Researcher: What is the target, and where does the antibody meet it?

Modeller: It is a portion of 4-hydroxythreonine-4-phosphate dehydrogenase from Escherichia coli. The site spans a helical stretch, a strand and neighbouring loops. All structures and changes in binding described here come from computer prediction, with no laboratory measurement.

Researcher: The target sequence is: MERKPVLGIFLGEAAGIGPELVAKVVADGTVYKYCRPVLIGDARVLALGQKIAGVHFQWNVISDPTEADWTTGNVPLLDLKAKF

The starting antibody Fv is: VH: QVQLQQSDAELVKPGASVKISCKASGYTSNDYFMHWVKQKPEQGLEWIGYIRVDDGDTKYNEKFKGKATLTADKSSSTAYMQLNSLTSEDSAVYFCKMLPLDYWGQGTTLTVSS VL: DIVMTQSQKFMSTSLGNRVSVTCKASQNINDAVAWFQQKPGQSPKTLIYSTSNRFSGVPDRFTGSGSGTDFTLTINNVQSEDLAEYFCQQNSNGRMTFGGGTKLEIK

Co-folded model of the target and the binder:
């Protein structure tokens, strides 16, 4: 089976439904069926999405997409706050 | 709610092998990592390795290569750790730990005695 | 191997006080730190993940902070049920390593 594509997934706005939806699909493993995800956004927005969704998972902060390592078991997060 | 249920305590003789199980429930995906951790009171916590349940990918602490073998059955959401050539140094409590959700199993006590 | 060092093995405090448990990593671990509590005869319980995020059911008097190589678990308004051992853990590279633990005694 070929390696799944790397996909950047934007969390979206804190007030939108994006953060909750992303938190759910990461937590239940659905996103990993289709891709090797890199979450993109503010870590606080992801934490809010997790709280709304009632899930908890650790992420690994990266500053460059090439730092992503899916063998850690923690989803990579490209933290826009650290870039901008 | 995710729960990790480990197999019962084991009392075994030196030289034998044992297979400890960890069943995940309350999680609907097969794509997670099951980590195994050894605890002795004097030595703290030692990471043994992980298995990615989806594809069987494993990584081991060098200290436990040859001692531990990690397998999984994704149809039953159960991870297994086999410990070979047991000695008294293998007597410990063994925990499974799931990622990404960061839950711990209840622990399995292994006693190796002559 | 990434070494996690908890320099204080034992700490003593009184009810209502604030304590800080420290953990130092041998290299930058990109905030991939968890903290867990272990009471005698029990399995570990995760308190904090990703440096500062509380796990479900953890009282808000537990807070995590830090960055780079220096991380802290702070317990505010210490309660009698906080008598336990506290461990830090990193998993920035898929090879988990643990601090040696800090035992909290409450006078």
């Amino acid at each position: 089976m070929e390696r799944k594509p790397v996909l950047g997934i934007f969390l979206g706005e804190a007030a939108g439904i994006g953060p909750e939806l992303v938190a759910k699909v990461v937590a239940d493993g659905t996103v990993y069926k289709y891709c090797r995800p890199v979450l993109i956004g503010d870590a606080r927005v992801l934490a809010l999405g997790q709280k709304i969704a009632g899930v908890h998972f650790q992420w690994n902060v990266i500053s460059d997409p090439t730092e992503a390592d899916w063998t850690t078991g923690n989803v990579p997060l490209l933290d826009l706050k650290a870039k901008f | 709610q995710v729960q990790l249920q480990q197999s019962d305590a084991e009392l075994v003789k030196p030289g034998a092998s044992v297979k400890i199980s960890c069943k995940a429930s309350g999680y609907t995906s097969n794509d997670y990592f099951m980590h195994w951790v050894k605890q002795k009171p004097e030595q703290g916590l030692e990471w043994i390795g992980y298995i990615r349940v989806d594809d069987g990918d494993t990584k081991y602490n060098e200290k436990f290569k040859g001692k531990a073998t990690l397998t999984a059955d994704k149809s039953s959401s159960t991870a297994y750790m086999q410990l070979n050539s047991l000695t008294s140094e293998d007597s410990a409590v063994y925990f499974c730990k799931m990622l990404p959700l960061d839950y711990w199993g209840q622990g399995t006590t292994l006693t190796v005695s002559s | 191997d990434i070494v996690m060092t908890q320099s204080q093995k034992f700490m003593s405090t009184s009810l209502g006080n604030r304590v800080s448990v420290t953990c130092k990593a041998s290299q930058n671990i990109n905030d991939a730190v968890a903290w867990f509590q272990q009471k005698p005869g029990q399995s570990p319980k995760t308190l904090i993940y990703s440096t500062s995020n509380r796990f479900s059911g953890v009282p808000d008097r537990f807070t995590g902070s830090g960055s780079g190589t220096d991380f802290t678990l702070t317990i505010n308004n210490v309660q009698s049920e906080d008598l336990a051992e506290y461990f830090c853990q990193q998993n920035s590279n898929g090879r988990m390593t643990f601090g040696g633990g800090t035992k909290l005694e409450i006078k």

Numbering runs sequentially along each chain. H: and L: mark the antibody's heavy and light chains, and residues without a prefix belong to the target. What does the starting interface look like?

Modeller: The first heavy-chain loop lies against D28, G29 and Y32, while H:F33 and H:Y50 reach T71. The light chain covers H56 to W59 and touches the loop around T72. Each design is compared with the working design, the best so far.

Researcher: What happens with L:A32P/L:N91G, in CDR-L1 and CDR-L3?

Modeller: The modelled interaction gets much weaker, and no reliable pose emerges. L:A32 only grazes Q58 and N60, but L:N91 hydrogen-bonds to the T72 backbone and, through its own backbone, to N74. Glycine removes that side chain and proline restricts the backbone, so either could unsettle these loops.

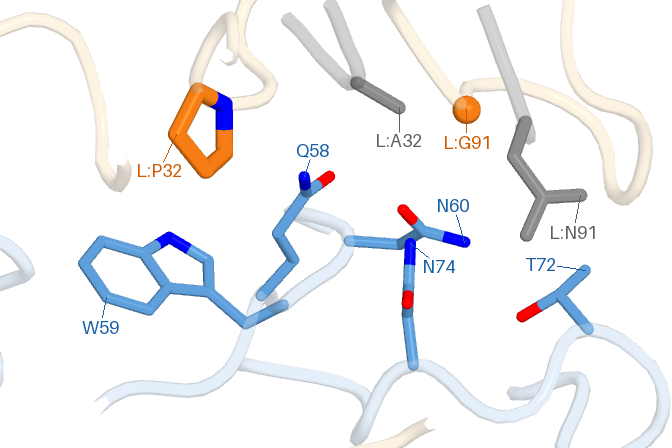
L:N91G and L:A32P near Q58, W59, N60, T72 and N74, with old side chains gray, new ones orange and target residues blue. These views use one predicted model apiece and draw its polar contacts as dashes; some don't hold up in repeat predictions, and the text doesn't count them.

Researcher: And H:D31A/L:S92K, in CDR-H1 and CDR-L3?

Modeller: The calculation favors it, and it becomes the working design. H:D31 rests against Y32, whereas the alanine settles against G29. L:K92 forms a backbone hydrogen bond to N60, which the serine only brushed. A small, uncharged residue may fit better near the acidic D28, though the two changes share the credit.

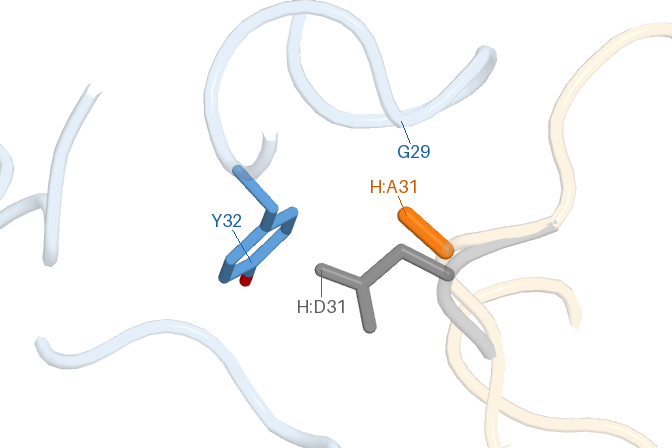
H:D31A with target residues G29 and Y32.

Researcher: What about L:Y49D/L:S50R/L:F55S, in CDR-L2 and the framework just before it?

Modeller: This is strongly disfavored, with no dependable placement of the antibody. L:Y49 covers H56 to Q58 and hydrogen-bonds to Q50, L:S50 bonds to the W59 backbone, and L:F55 touches H56. Swapping both rings for small polar groups while adding a bulky arginine probably spoils the fit along the strand.

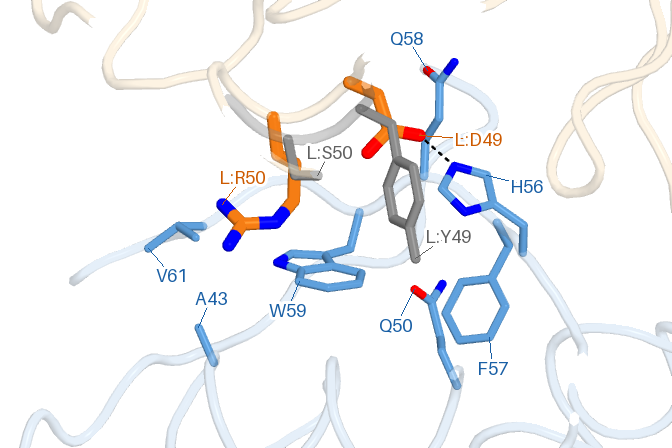
L:Y49D and L:S50R with Q50, H56, F57, Q58 and W59.

Researcher: How does H:R52F/L:A32N/L:N93R fare, across CDR-H2, CDR-L1 and CDR-L3?

Modeller: The modelled interaction gets much stronger, so all three changes carry forward. H:R52 hardly reaches M1 and W70, but phenylalanine lies against Y32 and K33. L:N32 makes fuller contact with N60, while L:R93 stays at the margin. A neutral ring plausibly suits a tyrosine and a lysine's hydrocarbon stem better than a positive charge does, although its contribution is not isolated.

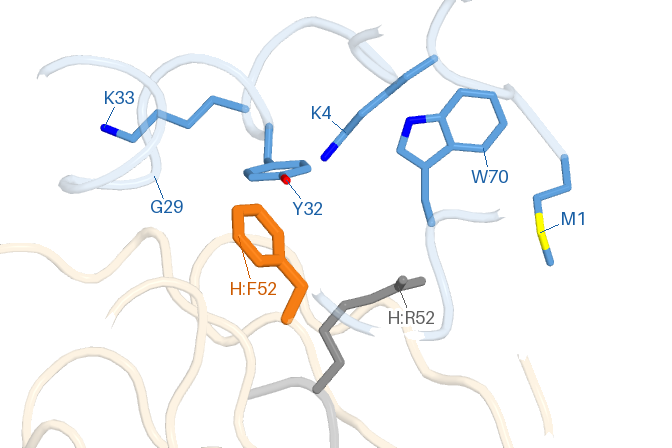
H:R52F with M1, Y32, K33 and W70.

Researcher: What comes of H:F52W/H:L99E/L:N30R, in CDR-H2, CDR-H3 and CDR-L1?

Modeller: The calculation heavily disfavors it and gives no trustworthy pose. Tryptophan may be too large for the place H:F52 holds by Y32 and K33, and glutamate puts a charge where H:L99 meets G73. L:N30 only skims V61 and E67. The blame cannot be assigned.

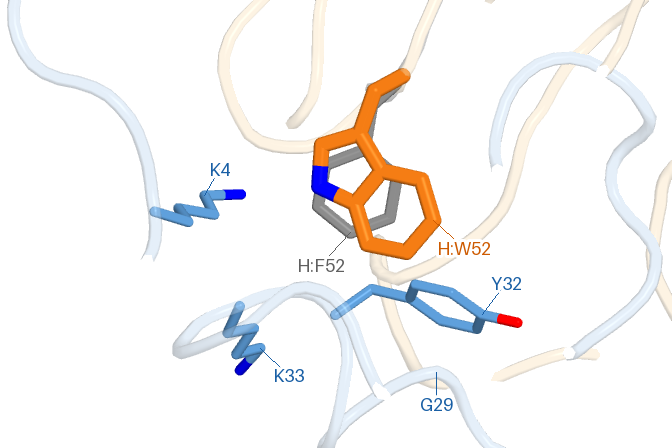
H:F52W, laid onto the earlier design's pose, with K4, G29, Y32 and K33.

Researcher: And H:F33K/L:G94L, in CDR-H1 and CDR-L3?

Modeller: The modelled interaction weakens sharply. The lysine gives up the ring's contact with Y32 and hydrogen-bonds to the W70 and T71 backbone. The leucine touches T71 and T72, but the backbone bond from L:G94 to D69 disappears. The new contacts apparently fail to make up for the old ones.

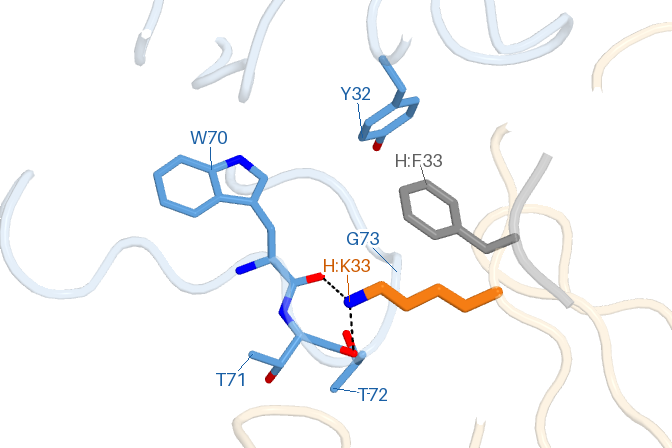
H:F33K with Y32, W70, T71 and G73.

Researcher: What about H:Y27D/H:D55E/L:Y49W, in CDR-H1, CDR-H2 and the light framework?

Modeller: It is disfavored by the calculation. H:Y27 hydrogen-bonds to the A27 backbone, while aspartate finds no lasting partner. H:E55 keeps the salt bridge with K4. L:W49 still touches Q58 and W59 but, lacking tyrosine's hydroxyl, loses the bond to H56, and L:S50 lets go of the W59 backbone. These lost polar links are a plausible cause.

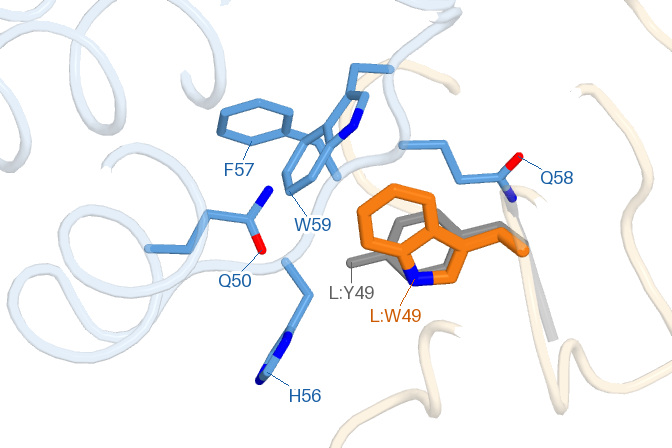
L:Y49W with H56, F57, Q58 and W59.

Researcher: How about H:A31D/L:N32P/L:K92D, in CDR-H1, CDR-L1 and CDR-L3?

Modeller: The modelled interaction is far weaker, and the pose becomes uncertain. Aspartate returns where H:A31 fits against G29 and K33, another acid replaces the lysine near D69, and proline replaces the asparagine touching N60. Both designs with L:P32 lack a reliable pose, which casts suspicion on that proline without proving the case.

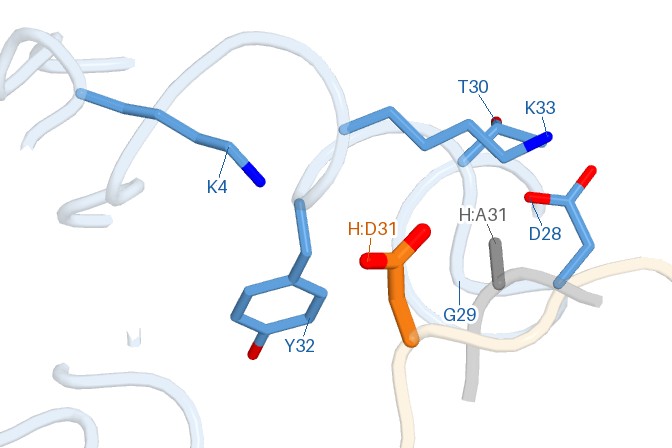
H:A31D with D28, G29, Y32 and K33.

Researcher: What does H:F33H/L:N32H do, in the first loop of each chain?

Modeller: The calculation disfavors it by a wide margin and cannot place the antibody with confidence. Histidine is more polar than the phenylalanine against Y32 and bulkier than the asparagine against N60. Either mismatch could be responsible.

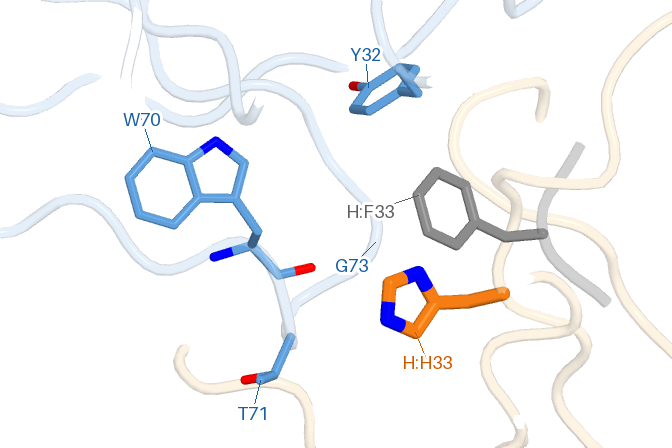
H:F33H with Y32, W70, T71 and G73.

Researcher: And H:Y27F/L:G94P, in CDR-H1 and CDR-L3?

Modeller: The modelled interaction gets weaker. H:F27 touches D28 but has no hydroxyl to bond with the A27 backbone. L:P94 touches D69 but loses glycine's backbone bond to it, as expected of a residue with no amide hydrogen. Each change trades a hydrogen bond for simple contact, which may explain the decline.

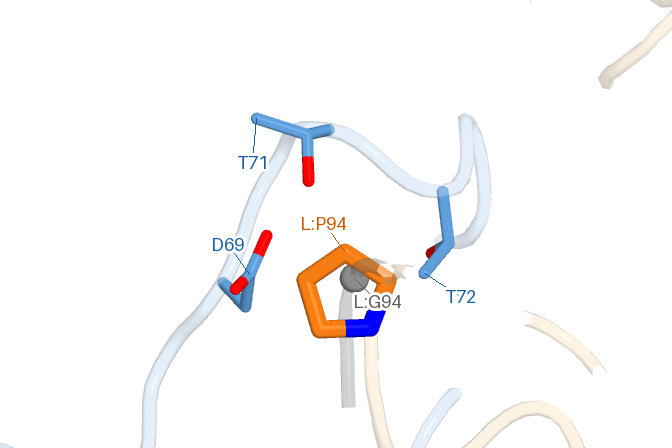
L:G94P with D69, T71 and T72.

Researcher: What happens with H:S29P/L:M96W, also in CDR-H1 and CDR-L3?

Modeller: The modelled interaction strengthens, making this the working design. Tryptophan keeps methionine's contact with T72 and adds a hydrogen bond to its backbone, presumably through the ring nitrogen. H:P29 rests against D28 and gives up serine's bond there, but the backbones of H:N30 and H:A31 now bond to the D28 backbone, and H:N30 also bonds to T30. Proline may hold the loop in a suitable shape, though either change could supply the gain.

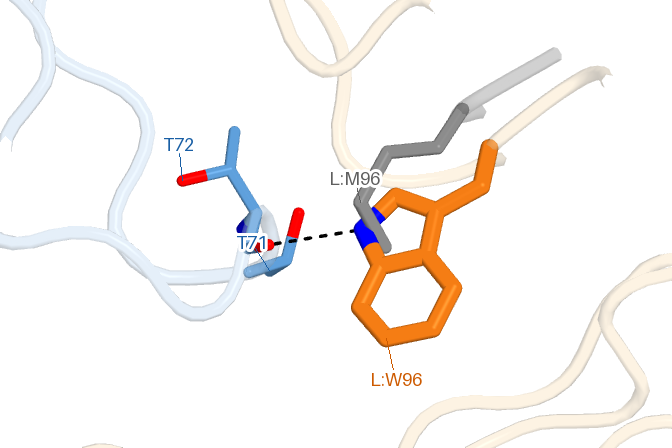
L:M96W with T71 and T72.

Researcher: What about H:K59H/L:K92R, in CDR-H2 and CDR-L3?

Modeller: The modelled interaction is essentially unchanged, so the working design stays. Histidine touches T71 as lysine does. L:K92 sits loosely near D69 and T72, while arginine reaches E67 for a salt bridge. That brings no net gain, perhaps because water competes well for charges at an interface's edge.

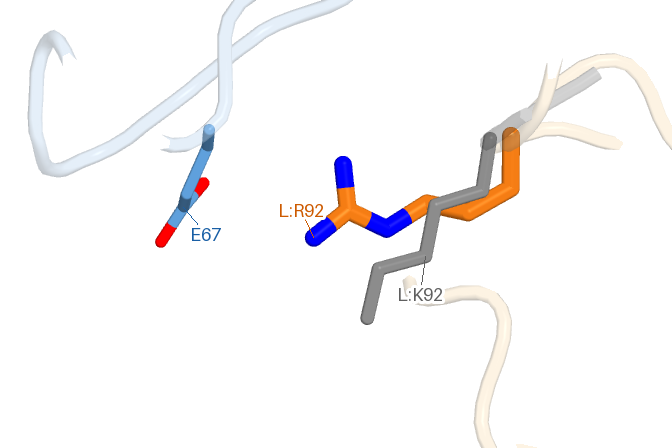
L:K92R with E67.

Researcher: And L:K92R paired with H:F33T in CDR-H1?

Modeller: That pairing is strongly disfavored. The E67 salt bridge forms again, but threonine makes no consistent contact where H:F33 meets Y32. H:F52 also loses K33, and H:P100 loses Y32. Since the arginine is tolerated in the previous design, removing the ring is the likelier cause.

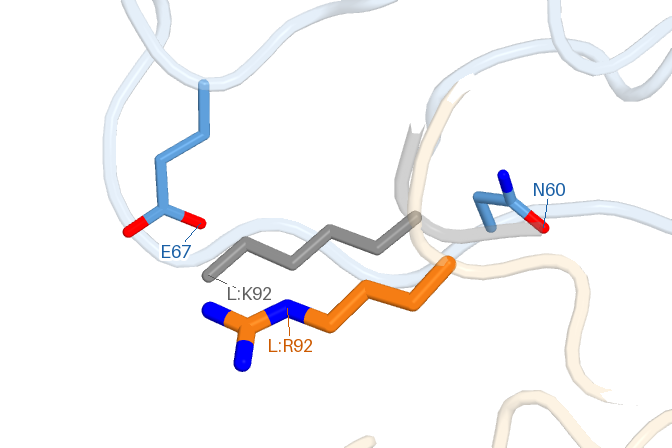
L:K92R with N60 and E67.

Researcher: How does H:Y27G/L:Y49L/L:G94K fare, in CDR-H1, the light framework and CDR-L3?

Modeller: The calculation disfavors it. Glycine loses the bond that H:Y27 now makes to D28. Leucine touches F57 and Q58 but drops tyrosine's bond to H56 and its contact with W59. Lysine merely grazes the D69 loop, without glycine's backbone bond. Any of these losses could contribute.

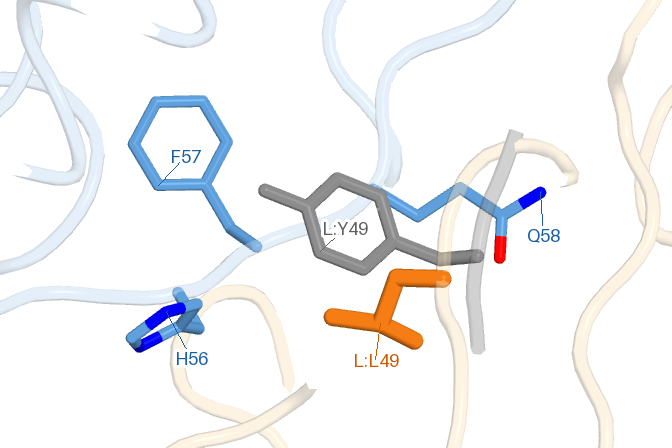
L:Y49L with H56, F57 and Q58, the old binder laid onto the new pose.

Researcher: What about H:D57F/L:K92P, in CDR-H2 and CDR-L3?

Modeller: A weaker modelled interaction results. Phenylalanine lies against M1 and E2 but cannot make aspartate's hydrogen bond to the M1 backbone. L:P92 remains peripheral, yet its neighbour L:N91 loses a backbone bond to N60, possibly because proline reshapes the loop.

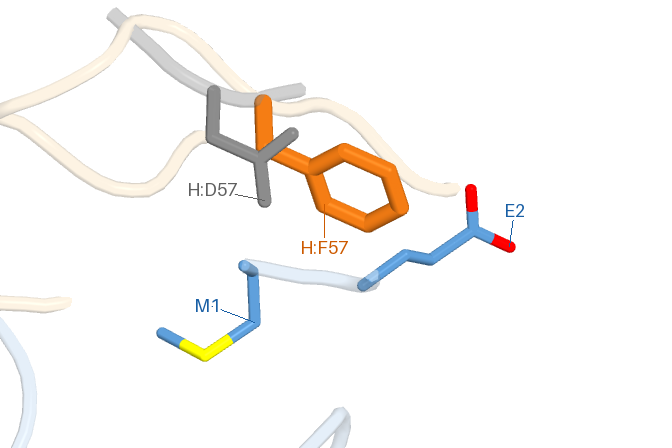
H:D57F with M1 and E2.

Researcher: And H:F52K/L:S50I/L:F55N, in the second loop of each chain?

Modeller: The modelled interaction gets much weaker. Lysine finds no stable contact in place of the ring against Y32 and K33, and the salt bridge from H:D54 to K33 goes too, consistent with an unwelcome positive charge there. L:I50 touches W59 and V61 but loses serine's bond to the W59 backbone. L:N55 gains a bond to H56 while losing contact with Q58.

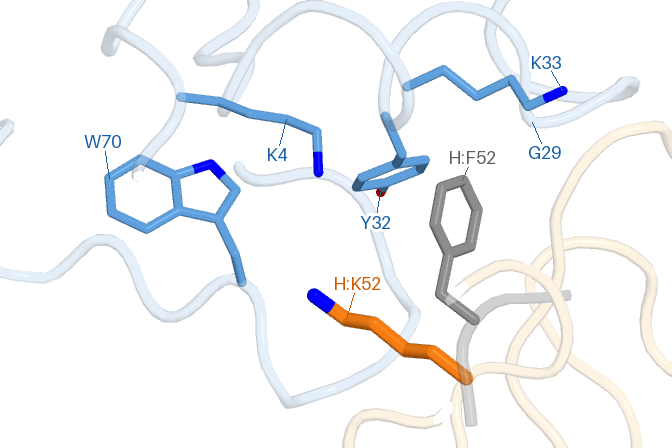
H:F52K with K4, Y32, K33 and W70.

Researcher: Which design comes out best overall?

Modeller: The one carrying H:S29P/H:D31A/H:R52F/L:A32N/L:S92K/L:N93R/L:M96W. Its modelled interaction is much stronger than the starting antibody's, and its interface is predicted with confidence.

Its sequence is: VH: QVQLQQSDAELVKPGASVKISCKASGYTPNAYFMHWVKQKPEQGLEWIGYIFVDDGDTKYNEKFKGKATLTADKSSSTAYMQLNSLTSEDSAVYFCKMLPLDYWGQGTTLTVSS VL: DIVMTQSQKFMSTSLGNRVSVTCKASQNINDNVAWFQQKPGQSPKTLIYSTSNRFSGVPDRFTGSGSGTDFTLTINNVQSEDLAEYFCQQNKRGRWTFGGGTKLEIK

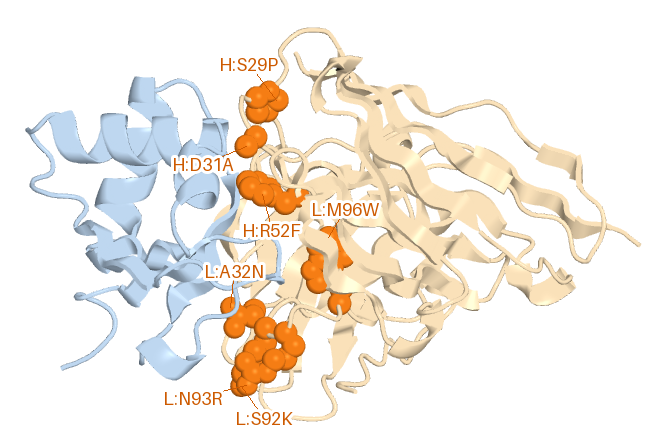
The whole final complex, with the target pale blue, the binder pale orange and side chains that differ from the start as orange spheres.

Researcher: So what does this target want from a binder?

Modeller: Bearing in mind that the changes come in groups, the predictions favor phenylalanines at H:F33 and H:F52 against Y32, with the latter also covering K33. They favor compact H:P29 and H:A31 beside D28 and G29, and the hydroxyl-bearing ring of H:Y27. The acids H:D54 and H:D55 pair with K33 and K4, while H:D57 bonds to the M1 backbone.

On the light chain, they favor aromatic L:Y49 and L:F55 around H56 and Q58, small polar L:S50 at the W59 backbone, and L:N32 and L:N91 by N60. The loop from D69 to T72 suits glycine at L:G94 and the hydrogen-bonding ring of L:W96.

The predictions argue against polar or charged replacements for the two heavy-chain phenylalanines, prolines at the light-chain positions tried, and giving up established hydrogen bonds for nonpolar contact. An extra salt bridge to E67 shows no predicted benefit.